The binder covered a largely helical surface near the N-terminus of a bacterial DNA-3-methyladenine glycosylase II, along with part of a loop from near its C-terminus. This surface mixed exposed hydrophobic side chains with charged ones.

Target sequence: MSKQQANISLSKIFKNHKSKEAILYLVSKDKDLLNLFIENSDFGEYKREKNFKGLLQLIIEQQLSVASANAIYRKLLKKTLSISPESILNLNHASLKECGLSRQKISYISGLAKNCINKDINFNKINKLSDDDLITEITKIKGIGPWTAQCYMLACLKRGDIWPVADLGLMEAVKRIKKLKKRPTEIEMEKISQKWRPYRSTVANVLWASYD

Starting binder, 73 residues: MDTSGYTPEQILVIERIADALSGQPELRRLFLEEVSSADREAFAAYLDGFIAEDLRRMSPEELERYKRELRER

Co-folded model of the target and the binder:
Amino acid sequence: MSKQQANISLSKIFKNHKSKEAILYLVSKDKDLLNLFIENSDFGEYKREKNFKGLLQLIIEQQLSVASANAIYRKLLKKTLSISPESILNLNHASLKECGLSRQKISYISGLAKNCINKDINFNKINKLSDDDLITEITKIKGIGPWTAQCYMLACLKRGDIWPVADLGLMEAVKRIKKLKKRPTEIEMEKISQKWRPYRSTVANVLWASYD
Amino acid sequence: MDTSGYTPEQILVIERIADALSGQPELRRLFLEEVSSADREAFAAYLDGFIAEDLRRMSPEELERYKRELRER
């Protein structure tokens, strides 16, 4: 690392990094995280709205790169003035398909929009639930499994201790930093993460920043 | 390093962090300088937060070991 790069990393770790307290605590609990934080000192947090739009973006991102998902989202914005349940339902299937959405994702986002209009989903209410109750509630929505629910809590709600155990990128990054011979299972991912509590979202964010 | 003015609990945290940084000598040096010359009130508040989080998560066995370690200092 260049001298200028190292100075930036040290400044972010010790002085003014928003996560400074979490980083020092985490490193004190797991020395394998030290070089990860230094090498990715500019890591950020994904930011999404804590509503229909944010959850729609996460559905689009399922099984896609960030770049591919962003391309779809930009095409969707060209078809409508704004992203809302009403605007999505005003688009026909062909228009949504032209954006690059799969048949399954079109079904999921249209169903989500209907649930919002029918008031079957109240984001103001569900956003205040505990982590466990929130996962239970939003996974009732078709197309939203545990991974999407955890990403909603991490990216939209900024919950501090979210660990998406089934995320393949996180599994590969953990394999690398822990020098494992095989990709860890979900059970192993949960066990490895216990000493990172209550800052597992910080670990997820830096691991995602390190993933190529 | 100058730890005068810190509690034994705070000194334990300082030592734990310094040990974790042993593989990065420049970073360890900067940390120890902050211990000696930083705004002590803000840094002490951070150390107290670290202690509080550890205590919240300790088993009864871990708590007794922690208390014993503090008595020996």
């Amino acid at each position: 690392m260049s001298k200028q790069q190292a100075n930036i990393s040290l400044s972010k770790i010790f002085k003014n990094h928003k996560s400074k307290e979490a980083i020092l605590y985490l490193v004190s609990k797991d020395k394998d995280l030290l070089n990860l934080f230094i090498e990715n000192s500019d890591f950020g947090e994904y930011k999404r709205e804590k509503n229909f739009k944010g959850l729609l973006q996460l559905i689009i991102e399922q099984q896609l790169s960030v770049a591919s998902a962003n391309a779809i989202y930009r095409k969707l914005l060209k078809k409508t003035l704004s992203i809302s349940p009403e605007s999505i339902l005003n688009l026909n299937h062909a228009s949504l398909k032209e954006c690059g959405l799969s048949r399954q994702k079109i079904s999921y986002i249209s169903g989500l929009a209907k649930n919002c209009i029918n008031k079957d989903i109240n984001f103001n209410k569900i956003n205040k639930l505990s982590d466990d109750d929130l996962i239970t509630e939003i996974t009732k929505i078709k197309g939203i499994g545990p991974w999407t629910a955890q990403c909603y809590m991490l990216a939209c709600l900024k919950r501090g201790d979210i660990w998406p155990v089934a995320d393949l990128g996180l599994m590969e990054a953990v394999k690398r930093i822990k020098k494992l011979k095989k990709r860890p299972t979900e059970i192993e991912m949960e066990k490895i993460s216990q000493k990172w509590r209550p800052y597992r979202s910080t670990v997820a964010n830096v691991l995602w920043a390190s993933y190529d | 390093m100058d730890t005068s003015g810190y509690t034994p609990e705070q000194i334990l945290v300082i030592e734990r962090i310094a040990d974790a940084l042993s593989g990065q000598p420049e970073l360890r040096r900067l940390f120890l300088e902050e211990v000696s010359s930083a705004d002590r009130e803000a840094f002490a508040a951070y150390l107290d937060g670290f202690i509080a989080e550890d205590l919240r998560r300790m088993s009864p066995e871990e708590l007794e070991r922690y208390k014993r370690e503090l008595r020996e200092r």

Three binder helices met the target. The first lay against target Val27, Ser28 and Leu34, the second against Leu10, Phe14, Lys20 and Ile38, and the third against Glu21, Leu24, Tyr25, Lys29 and the loop residues Arg197 and Pro198. All structures and effects on binding were computed with a model, and none was measured. Each variant was built on the best design so far, the baseline, and compared with it.

Swapping glutamate 34 to isoleucine made predicted affinity fall sharply. Binder Glu34, on the second helix, had formed a salt bridge with target Lys20, which a hydrocarbon side chain cannot do. That loss may explain why the model could no longer place the binder reliably.

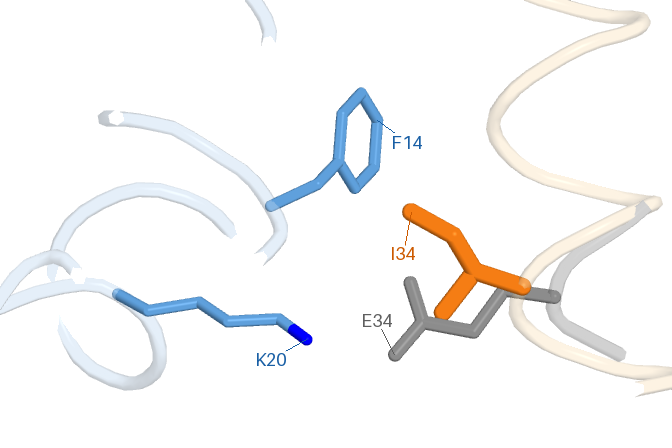
Glutamate 34 to isoleucine, laid onto the baseline pose near target Phe14 and Lys20, with the old side chain gray, the new one orange and target residues blue. Each close-up shows one of several predicted models, with close polar atoms joined by dashes; the text follows the consensus of the predictions, so the two can differ.

With phenylalanine 50 to arginine and arginine 57 to lysine, the modelled interface deteriorated badly. On the third helix, Phe50 had rested against target Tyr25 and Ser28, and Arg57 against the like-charged target Arg197. Burying a charge in place of a ring was a plausible cost, but the binding position became uncertain and the two swaps could not be separated.

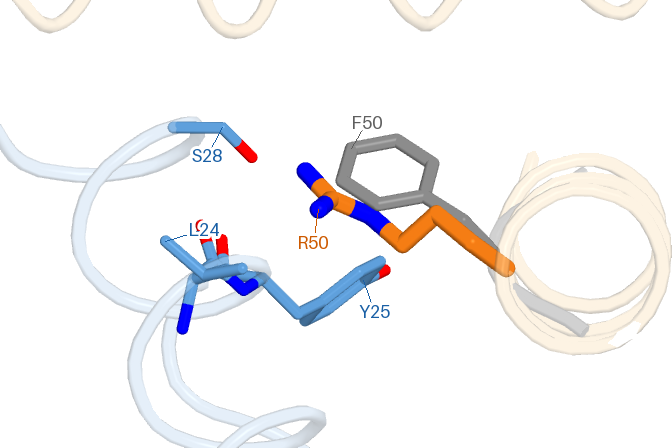
Phenylalanine 50 to arginine, superposed on the baseline pose beside target Leu24, Tyr25 and Ser28.

Phenylalanine 50 to glutamine was expected to hurt greatly. No dependable pose emerged even with this neutral replacement, suggesting that the surface around target Tyr25 favored a broad ring over a flexible polar chain.

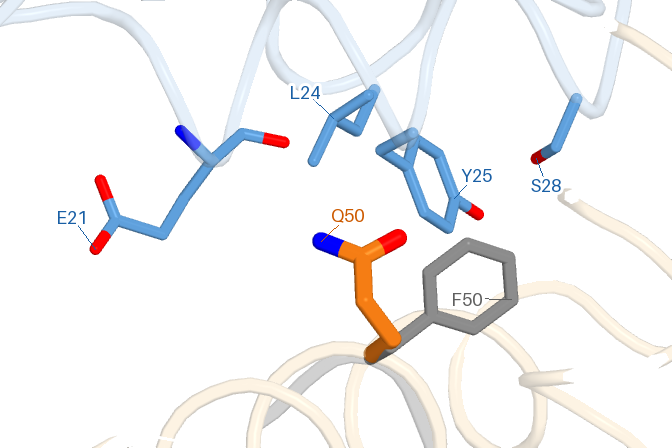
Phenylalanine 50 to glutamine, overlaid on the baseline pose with target Glu21, Leu24, Tyr25 and Ser28.

Leucine 27 to glutamine left the binder less likely to bind, by the model. Leu27, on the second helix, had nestled against target Leu10 and Ile38. An amide probably suited those nonpolar neighbors poorly, although the new arrangement was too uncertain to interpret.

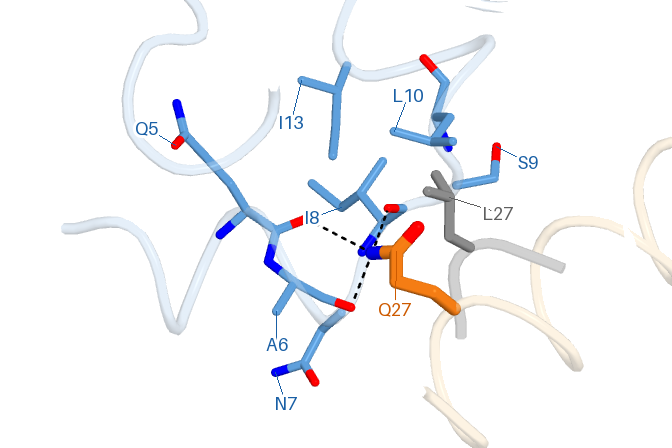
Leucine 27 to glutamine, with target residues including Ile8, Leu10 and Ile13.

Predicted affinity fell with phenylalanine 31 to valine. The second-helix ring had lain against target Phe14, and the model found no firm placement without it. Valine is also hydrophobic, but was probably too short to fill the same space.

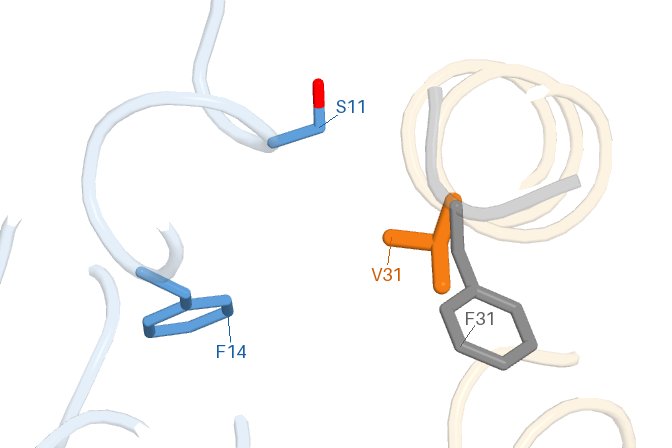
Phenylalanine 31 to valine, with target Ser11 and Phe14.

Phenylalanine 50 to tyrosine improved the modelled interface. The ring stayed against target Tyr25 and Ser28, reached Lys29 and gained a hydrogen bond to Ser28. Elsewhere, binder Ile17 met target Leu24, while binder Ala20 eased away from Val27. Keeping the ring while adding a polar group seemed to suit this partly polar site, and the variant became the baseline.

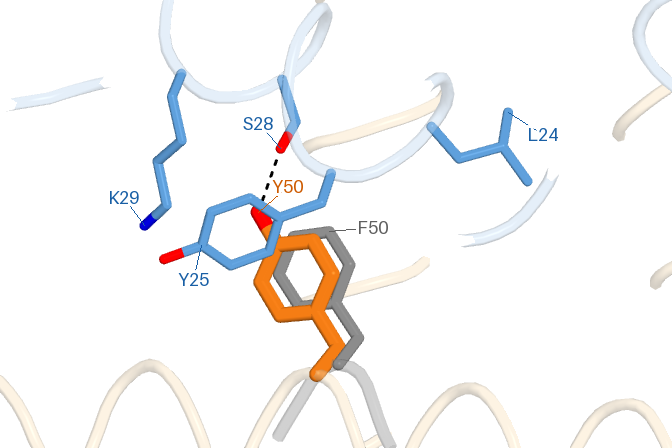
Phenylalanine 50 to tyrosine, with target Leu24, Tyr25, Ser28 and Lys29.

Serine 36 to alanine brought a large fall in predicted affinity. Ser36, on the second helix, had made no consistent contact with the target, so the contacts did not explain why the pose became unreliable.

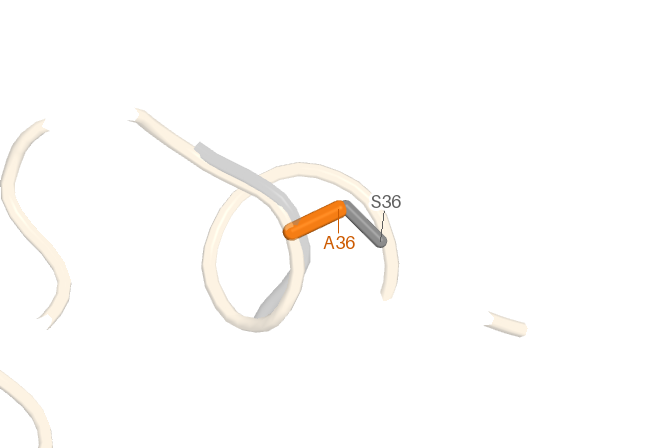
Serine 36 to alanine, superposed on the baseline pose, with no target residue near enough to draw.

Combining alanine 20 to leucine with glutamate 34 to aspartate made binding much less likely, by the model. Ala20, on the first helix, had only grazed target Val27, Ser28 and Leu34, while Glu34 had paired with Lys20. Leucine might have crowded the interface, or the shorter acid might have fallen short of its partner. With no trustworthy pose, neither could be singled out.

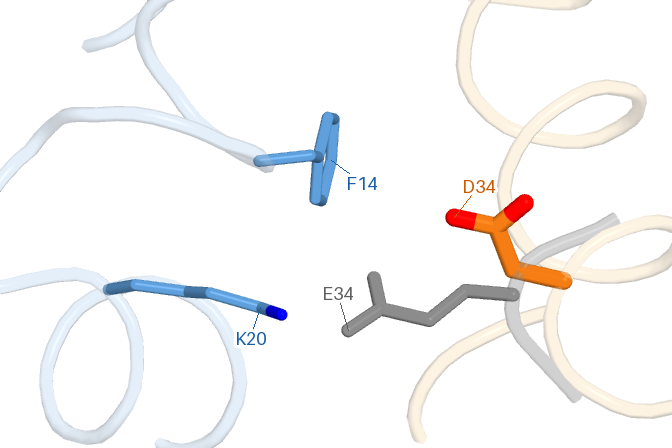
Glutamate 34 to aspartate from the paired swap, laid onto the baseline pose near target Phe14 and Lys20.

Glutamate 34 to aspartate alone also lowered predicted affinity steeply, and the binder again had no settled position. The previous drop therefore needed no contribution from the leucine. Aspartate keeps the charge but is one methylene shorter, which may have made target Lys20 harder to reach in this background.

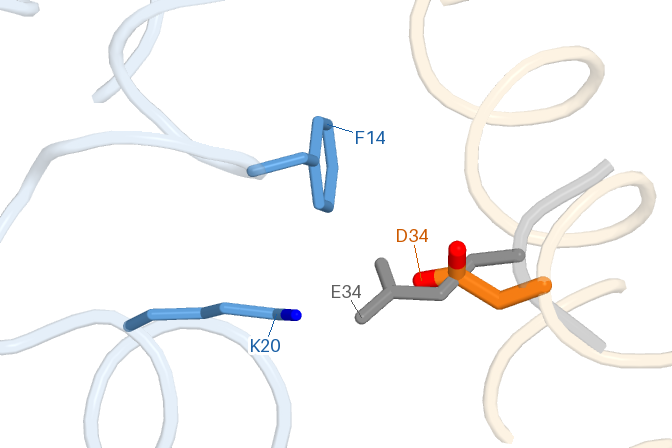
Glutamate 34 to aspartate alone, overlaid on the baseline pose with target Phe14 and Lys20.

When glutamate 34 to aspartate was paired with glutamate 53 to alanine, predicted affinity rose. Asp34 now made the salt bridge with target Lys20, and Ala53, on the third helix, touched Tyr25 and Pro198 as the glutamate had. Binder Arg16 gained a hydrogen bond to target Ser28. Binder Tyr50 left Ser28 and Lys29 to lie against Glu21 and hydrogen-bond to its backbone.

Only Ala53 distinguished this variant from the previous one, so it accounted for the recovery in the presence of aspartate. Removing a bulky acid beside two target rings may have let the binder settle where the shorter salt bridge could form. Both swaps entered the baseline.

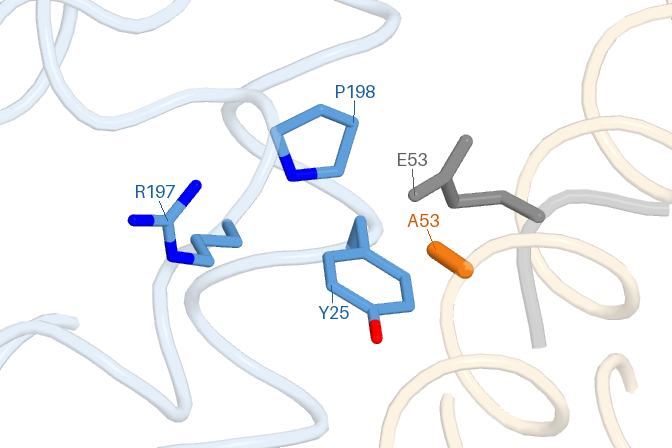
Glutamate 53 to alanine, with target Tyr25, Arg197 and Pro198.

The modelled interface deteriorated severely with arginine 16 to tyrosine. Despite lying near the like-charged target Lys29, this first-helix arginine had leaned on Ser28 and hydrogen-bonded to it. A rigid ring perhaps could not reproduce that reach, though the resulting pose was too doubtful to tell.

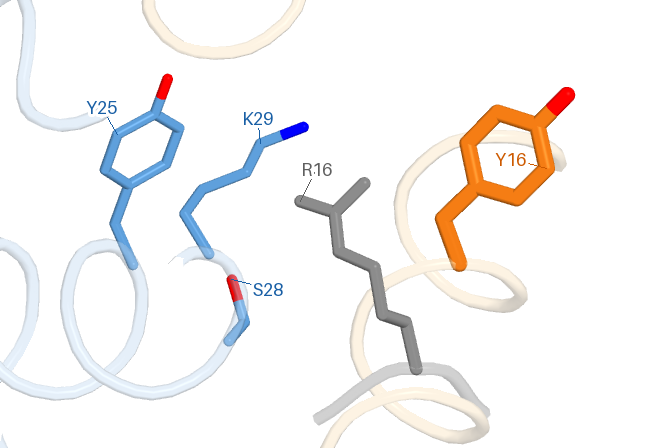
Arginine 16 to tyrosine, with target Tyr25, Ser28 and Lys29.

Tyrosine 46 to methionine was expected to help. Both side chains lay against target Glu21 from the third helix, and binder Leu21 lost its contact with target Leu34. Flexible methionine may have fitted more comfortably, but the contacts offered no clear reason for the gain. Met46 was carried into the baseline.

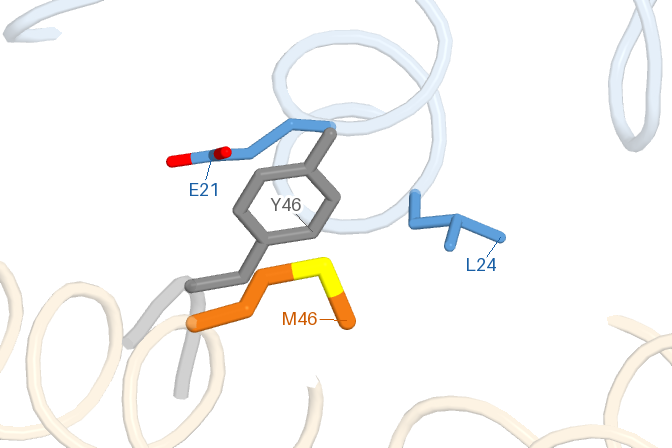
Tyrosine 46 to methionine, with target Glu21 and Leu24.

Reverting tyrosine 50 to phenylalanine left predicted affinity essentially unchanged. The hydrogen bond to the target Glu21 backbone disappeared, but the ring kept Glu21 and Tyr25 and added Leu24 and Tyr199. Binder Met46 also reached Leu24. The extra packing apparently offset the lost bond, and the baseline kept tyrosine.

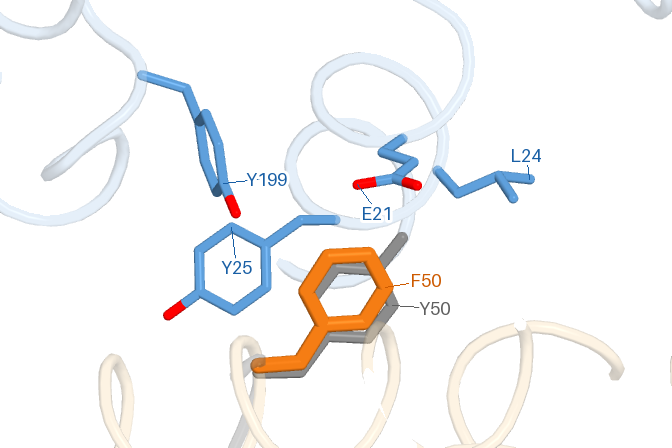
Tyrosine 50 to phenylalanine, with target Glu21, Leu24, Tyr25 and Tyr199.

Together, leucine 27 to phenylalanine and tyrosine 50 to glutamine were expected to hurt substantially. Leu27 had by now been seated against target Leu10 and Phe14, and Tyr50 against Glu21 and Tyr25. The model could not position the variant with confidence. Glutamine at 50 had already fared poorly alone, so this said little about phenylalanine at 27.

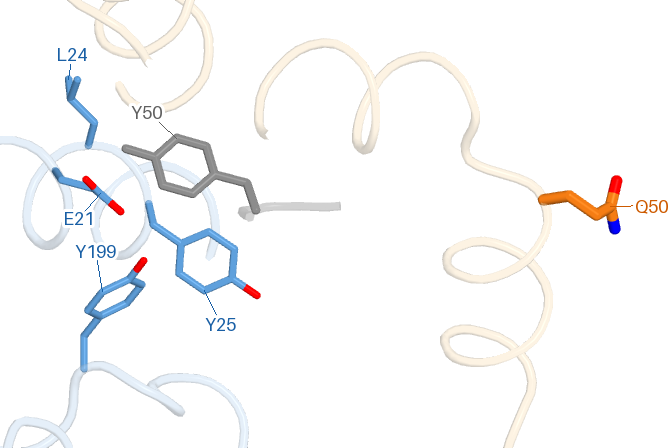
Tyrosine 50 to glutamine, laid onto the baseline pose with target Glu21, Leu24, Tyr25 and Tyr199.

Arginine 16 to tryptophan, with tyrosine 50 to tryptophan, made the binder far less likely to bind, by the model. Trp16 made no lasting target contact, giving up the arginine's hold on Ser28. Trp50 still lay against Glu21 and Tyr25, and exchanged the backbone hydrogen bond for one to Tyr199, while binder Ala53 lost touch with Tyr25. The loss at 16 echoed the tyrosine result there, but the larger ring at 50 could also have contributed.

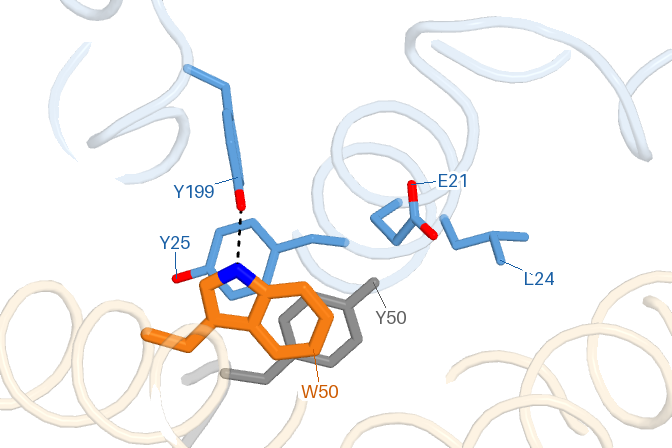
Tyrosine 50 to tryptophan, with target Glu21, Leu24, Tyr25 and Tyr199.

The best design carried glutamate 34 to aspartate, tyrosine 46 to methionine, phenylalanine 50 to tyrosine and glutamate 53 to alanine. Its predicted affinity was far above that of the start, and its interface was modelled with confidence.

Final binder: MDTSGYTPEQILVIERIADALSGQPELRRLFLEDVSSADREAFAAMLDGYIAADLRRMSPEELERYKRELRER

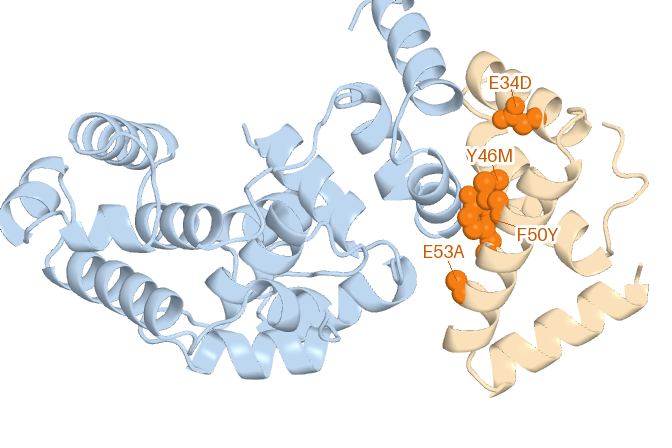
The whole final complex, with the target pale blue, the binder pale orange and the side chains that differ from the start as orange spheres.

The predictions favored a binder that covered the target's exposed hydrophobic residues, with leucine at binder position 27 against Leu10 and Phe14, and phenylalanine at 31 against Phe14 and Leu24. Target Tyr25 was best served by tyrosine or phenylalanine at 50, with a small alanine at 53 and with methionine at 46 against nearby Glu21. The favored polar anchors were arginine at 16 for target Ser28 and an acid at 34 for Lys20, where aspartate was tolerated only alongside Ala53. Binder Asp54 also bonded to target Tyr25 and Lys29, but was never varied.

The predictions argued against glutamine at 27 or 50, a small side chain at 31, aromatic rings at 16 and loss of the acid at 34. They also favored keeping binder Ser36, even though it made no steady contact with the target.